# Editing a minibinder against a nematode GDSL lipase domain

The target was a Lipase_GDSL domain-containing protein from Rhabditida, possibly just one domain of it: MQCHYIKIIRLMIQSISQFTSNKVNIIGISMGSPIARKAIMGGNCVDTGDQLGSPLTDLIQTFVGVAGANWGSFLCIIPIGSCNLINGMACGSKFLNDINSRQKYEGTFIYTIFSTGDDKVGYQVCGRLASSINGENQSCPAGLNHDQVIFNTATMQYNLITYGHPQDP

The starting design was a 72-residue minibinder: MEDEEEDEDEEKLVFAIDVGGDHFDVYIYQSPDNLTARLYFPNATFKFIAKNTGDFEDLVELFKEAYAEEEN

The predicted pose of the binder on its target:
Amino acid sequence: MQCHYIKIIRLMIQSISQFTSNKVNIIGISMGSPIARKAIMGGNCVDTGDQLGSPLTDLIQTFVGVAGANWGSFLCIIPIGSCNLINGMACGSKFLNDINSRQKYEGTFIYTIFSTGDDKVGYQVCGRLASSINGENQSCPAGLNHDQVIFNTATMQYNLITYGHPQDP
Amino acid sequence: MEDEEEDEDEEKLVFAIDVGGDHFDVYIYQSPDNLTARLYFPNATFKFIAKNTGDFEDLVELFKEAYAEEEN
Repeated sequence: MQCHYIKIIRLMIQSISQFTSNKVNIIGISMGSPIARKAIMGGNCVDTGDQLGSPLTDLIQTFVGVAGANWGSFLCIIPIGSCNLINGMACGSKFLNDINSRQKYEGTFIYTIFSTGDDKVGYQVCGRLASSINGENQSCPAGLNHDQVIFNTATMQYNLITYGHPQDP
Repeated sequence: MEDEEEDEDEEKLVFAIDVGGDHFDVYIYQSPDNLTARLYFPNATFKFIAKNTGDFEDLVELFKEAYAEEEN
């Protein structure tokens, strides 16, 4: 999860918020969940040390992580490539430790959708529910594989964006 | 059947960004209530959903200008 990917996601959030003069809702899918979380959190990139800036939390209304690799992936046996110990999905990588060192920064409302049957990220990894986010409200349909979590919950994803929060602040 | 129109109330715009020598497409479409941008990285999908407030071509230009500044 390289620094320049994080910077692009920050630019997307900032540009959409500026253009619409409104808060942004985010659905982060698979590795998109941890990448988007880092983009919102800000601070410094774990690989380059580059300063990203202050948290974008105030720009985010609803964050939905879908089948996210938030605590790692059970497919990460060898800590190389996407599984490296710096910005990869290895258990206890610098990146994962960083994004999981704080909570409730991902937006006003934080949801996760994941399944016991996820065959890519896995269900329990590194002593955690791999797709969970500290401070979330979770939905865990049973028996779905990774792609089914993503595609069979599309309506749930949009309902959480539209109806998952109080109408009057 | 293949000539069926998909010309709904939504517009779909694709533009490209270069990230670390990699090329990625951004998809933007609008419904009456929402503007949605989708972005695909390797093993990662992102959807950014906000209130629909106007001509998203202006959003595209805003993003391109901000992206060019970050590359420098």

The site combined a largely hydrophobic target helix, running from His4 to Thr20, an exposed strand from Asn25 to Ile29, and a helical patch from Met31 to Ala36. The binder's fourth strand paired with the target strand through backbone hydrogen bonds, while its sheet and helix lay against the long target helix.

All structures and binding effects here came from computation, not experiment. Each variant was built on, and compared with, the best design so far, called the reference. Edits always name binder residues.

1. The Glu8Ile variant was predicted to bind the target about as well as the reference. This loop position made no lasting contact as either glutamate or isoleucine, so the added hydrophobic surface had no evident partner. A new salt bridge elsewhere, from binder Glu70 to target Lys7, brought no clear benefit.

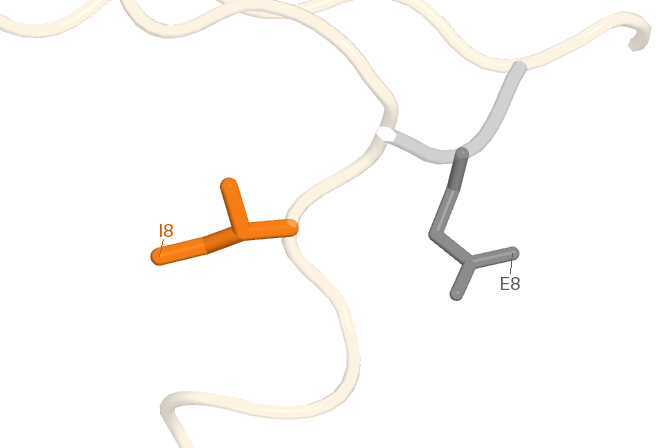
Glu8Ile, with the old binder laid onto the new pose, the old side chain gray and the new one orange; target residues, blue in close-ups, are too distant to appear. Here and below, any dashes link polar atoms that lie close in one sampled model; the description keeps to bonds found in a majority of the models.

2. Under Phe48Ile, the predicted interaction was essentially unaffected. On the fourth strand, phenylalanine had reached target Ile9, Met12, Ile13, Ile16, Val24 and Ile26. Isoleucine lost Ile9 and Ile26 but kept the rest, suggesting that this greasy pocket could accept a smaller hydrophobic residue.

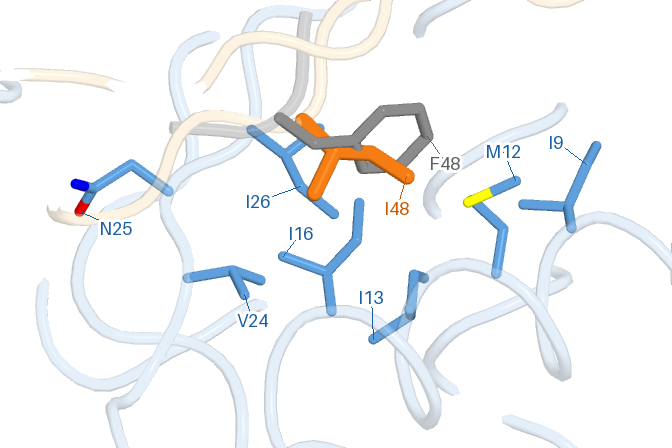
Phe48Ile among target Ile9, Met12, Ile13, Ile16, Val24 and Ile26.

3. With Glu4Tyr, Phe24Tyr and Val26Ile together, binding held steady in the model. Position 4 stayed off the interface. On the second strand, Tyr24 rested against target Tyr5 as phenylalanine had, while Ile26 turned a glancing contact with target Met12 into a firmer one. The reference stayed as it was.

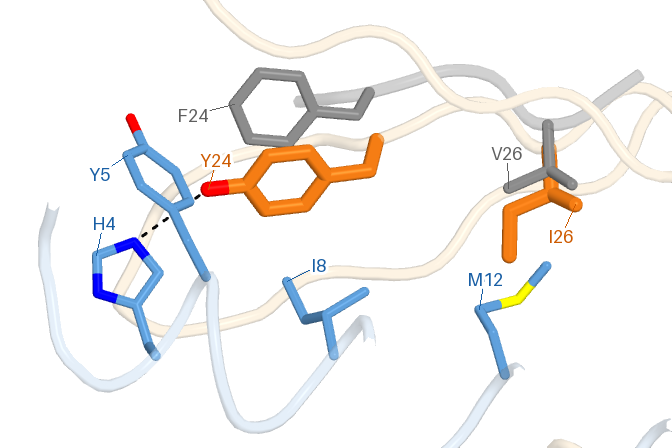
Phe24Tyr and Val26Ile near target His4, Tyr5, Ile8 and Met12.

4. After Glu4Tyr, Gly54Lys and Leu62Phe, predicted binding improved. Loop residue Gly54 had only grazed target Phe19, whereas lysine lay against it and hydrogen-bonded to its backbone. On the binder helix, Phe62 kept leucine's contacts with target Ser15, Gln18 and Phe19, and Tyr4 again found no partner. A closer fit around Phe19 may explain the gain, though no single edit could be credited. All three were carried into the new reference.

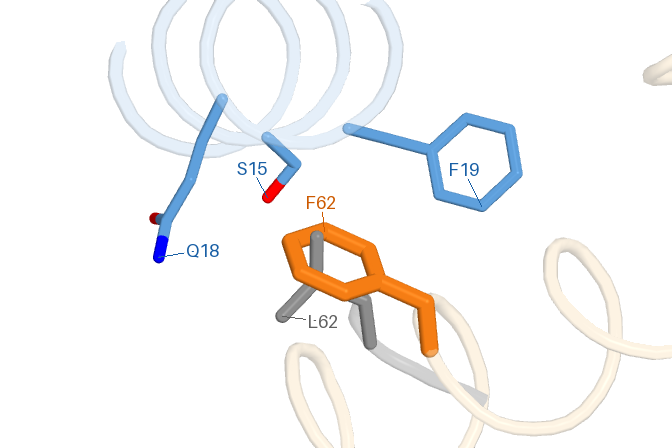
Leu62Phe beside target Ser15, Gln18 and Phe19.

5. The Phe46His variant was predicted to be a far worse binder than the reference. Phenylalanine on the fourth strand had nestled among target Ile9, Gly32, Ile35 and Ala36. With histidine, the binder could not be placed reliably, so its new contacts were unknown. A polar ring was probably a poor match for such nonpolar surroundings.

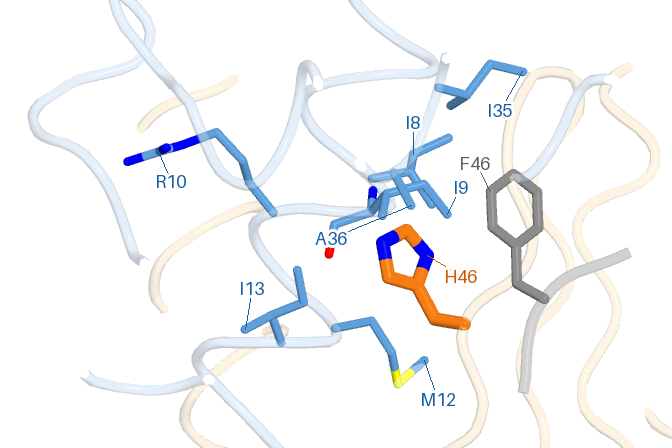
Phe46His, laid onto the earlier design's pose, near target Ile9, Met12, Ile13, Ile35 and Ala36.

6. Under Phe48Trp, Asp58Tyr and Leu59Tyr, the modelled interaction was strongly disfavoured. Trp48 kept most of the pocket contacts but lost target Val24. Both new helix tyrosines touched target Phe19, and Tyr59 also reached Ile16 and hydrogen-bonded to Ser15, while binder Phe63 lost those same two residues. The larger side chains may have crowded the interface, but their effects could not be separated.

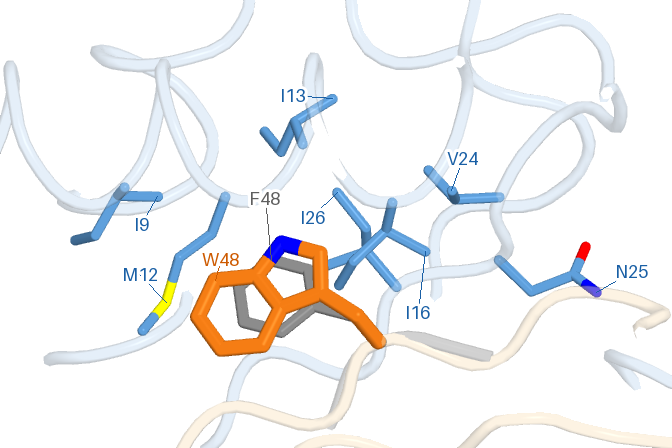
Phe48Trp among target Ile9, Met12, Ile13, Ile16, Val24 and Ile26.

7. With Ala44Val, binding dropped sharply in the model. Alanine, at the start of the fourth strand, had touched target Met31, and valine reached Gly32 as well. However, binder Asn43 lost both its packing and its backbone hydrogen bond with Met31, and binder Phe41 lost target Ile9. The branched side chain seemingly wedged apart a tight corner.

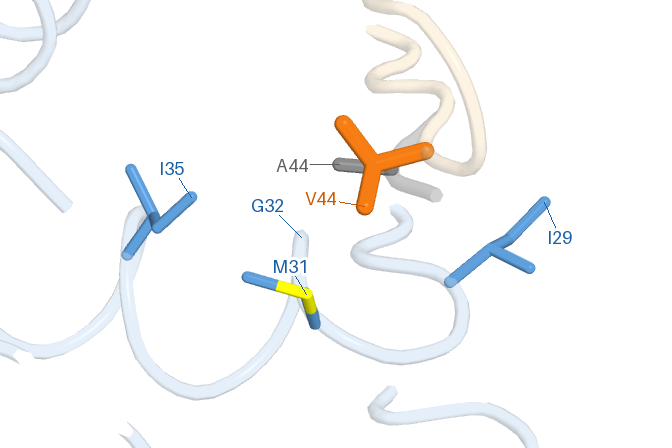
Ala44Val beside target Ile29, Met31, Gly32 and Ile35.

8. After Phe24Tyr, Leu35Val and Asn52Ser, predicted binding was about the same. Tyr24 added a hydrogen bond to target Tyr5. On the third strand, Leu35 had leaned on target Ile16 and Thr20, but valine only brushed Thr20. In the loop, Ser52 kept target Thr20 and gave up Phe19. Gains and losses may have cancelled, and none of the edits was kept.

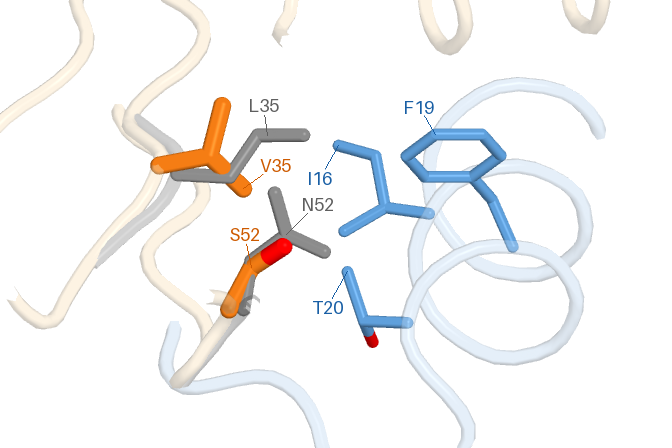
Asn52Ser and Leu35Val near target Ile16, Phe19 and Thr20.

9. The Phe46Met variant was expected to bind about as well as the reference. Methionine preserved phenylalanine's contacts with target Ile9, Gly32, Ile35 and Ala36. Set beside the histidine result, this suggested that the pocket needed nonpolar bulk more than an aromatic ring. Phe46 remained in the reference.

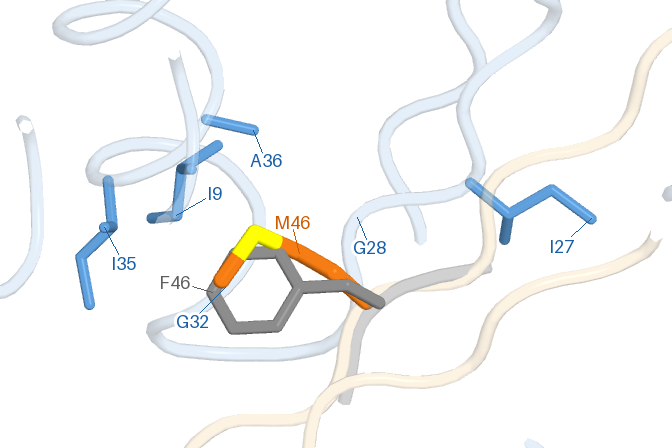
Phe46Met among target Ile9, Ile27, Gly32, Ile35 and Ala36.

10. Under Leu35Gly, Asp55Asn and Tyr67His, the predicted interaction was heavily disfavoured, and no trustworthy pose emerged. Leu35 had covered target Ile16 and Thr20, while Asp55 had only skimmed Phe19. Tyr67, on the binder helix, had lain against target Leu11 and Met12 and hydrogen-bonded to that helix's backbone. Stripping the leucine side chain or replacing the tyrosine could each have been costly, but the cause was unresolved.

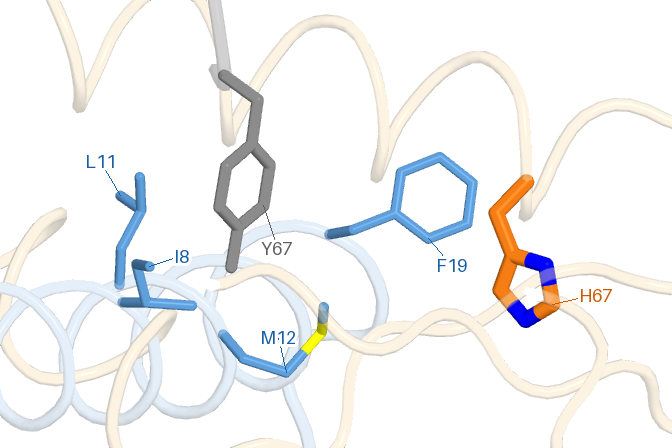
Tyr67His, laid onto the earlier design's pose, near target Ile8, Leu11, Met12 and Phe19.

11. With Phe24Tyr alone, binding rose in the model, and this became the reference. The ring still met target Tyr5, and its added hydroxyl offered a polar partner, consistent with the new hydrogen bond to that residue. Binder Tyr67 also gained a hydrogen bond to target Ser15 while losing one to the Ile8 backbone. The bond to Tyr5 plausibly helped: it was absent in variant 3, and in variant 8 the accompanying edits may have offset it.

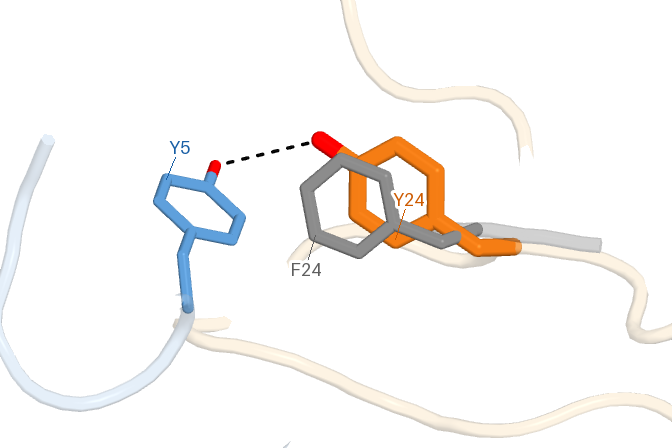
Phe24Tyr beside target Tyr5.

12. After Lys47Leu, predicted binding was reduced. Like lysine, leucine touched target Ile27 and kept the backbone hydrogen bonding between the paired strands. The local contacts therefore did not explain the decline, although binder Tyr67 lost its more distant hydrogen bond to target Ser15.

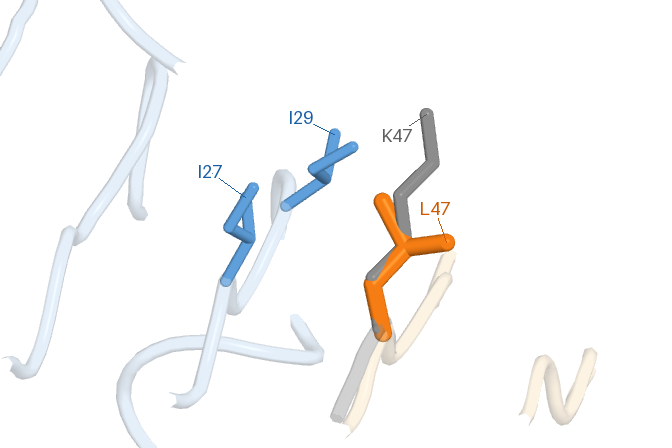
Lys47Leu beside target Ile27 and Ile29.

13. The Glu8Ile, Asp9Thr and Glu10Gly variant was predicted to match the reference, and was not adopted. None of these loop positions held a stable target contact before or after. Binder Asp7 picked up target Tyr158, but trimming the acidic stretch made no clear difference.

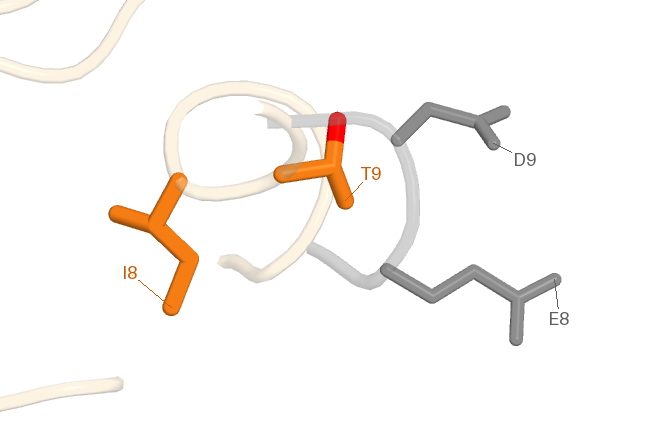
Glu8Ile and Asp9Thr, with the old binder laid onto the new pose and no target residue near enough to draw.

14. Under Phe41Met, the modelled interaction was strongly disfavoured. On the third strand, phenylalanine had spanned target Tyr5, Ile8 and Ile9, and methionine lost Ile9. Binder Val19 and Tyr67 also shed contacts with that target helix. Here the broad, rigid ring seemed to provide support that a flexible chain could not.

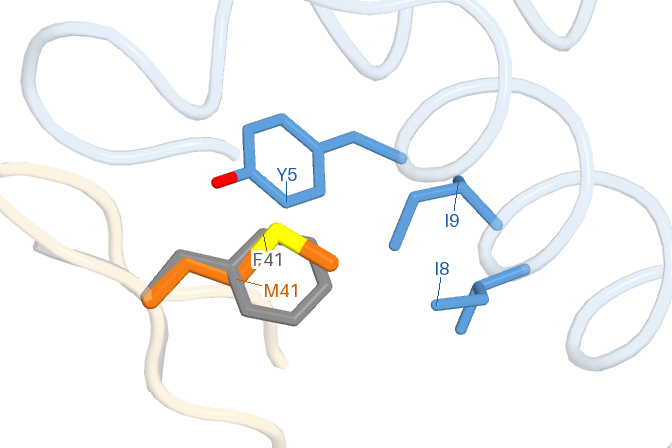
Phe41Met against target Tyr5, Ile8 and Ile9.

15. With Asp7Glu, Glu10Gly and Phe46Val, binding fell in the model. Positions 7 and 10 had no persistent target contact in either form. Val46 still touched target Gly32 and Ala36 but no longer reached Ile9 or Ile35, and binder Tyr24 switched its hydrogen bond from target Tyr5 to His4. An underfilled pocket was the likeliest explanation, although the valine was not tried alone.

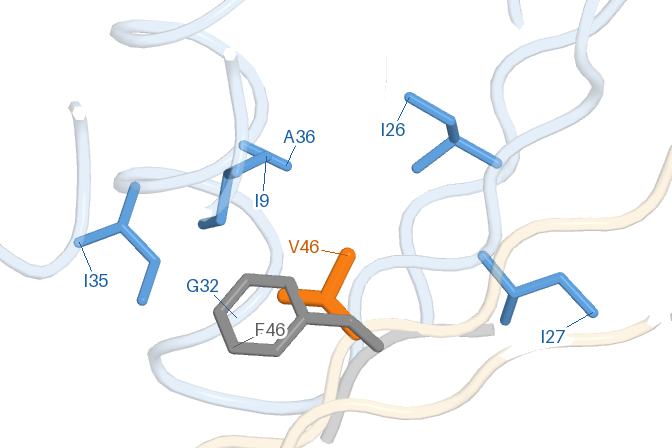
Phe46Val near target Ile9, Ile26, Ile27, Gly32, Ile35 and Ala36.

The best design overall was variant 11, which carried Glu4Tyr, Phe24Tyr, Gly54Lys and Leu62Phe. It had a confidently modelled interface and was predicted to bind far better than the starting design.

Its sequence was: MEDYEEDEDEEKLVFAIDVGGDHYDVYIYQSPDNLTARLYFPNATFKFIAKNTKDFEDLVEFFKEAYAEEEN

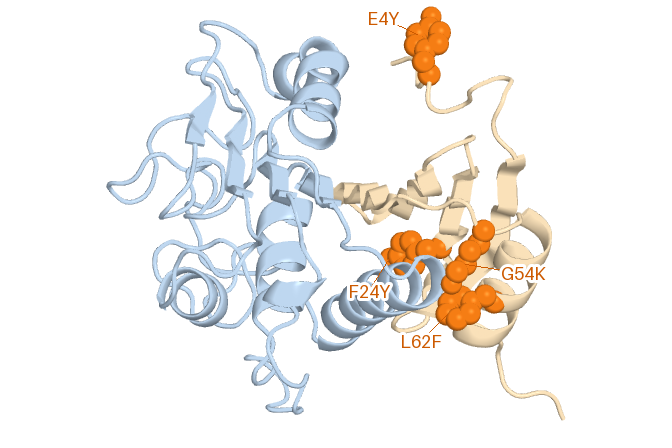
The final complex, with the target pale blue, the binder pale orange and the side chains that differ from the start as orange spheres.

For this target, the predictions favoured a binder strand paired with target Asn25 to Ile29, backed by well-fitted hydrophobic side chains. Binder position 41 preferred phenylalanine, position 46 accepted phenylalanine or methionine, and position 48 accepted phenylalanine or isoleucine. Position 44 did better as a small alanine, and position 47 as lysine. Along the target helix, the models favoured Tyr24 facing target Tyr5, and Lys54 with Phe62 around target Phe19, though that pair was only introduced together with Tyr4. Binder Leu35 and Tyr67 looked worth preserving.

The predictions argued against histidine at 46, valine at 44, methionine at 41 and leucine at 47 and, less directly, against shrinking 46 or enlarging 48, 58 and 59 together. Edits confined to the acidic N-terminal loop offered no predicted benefit.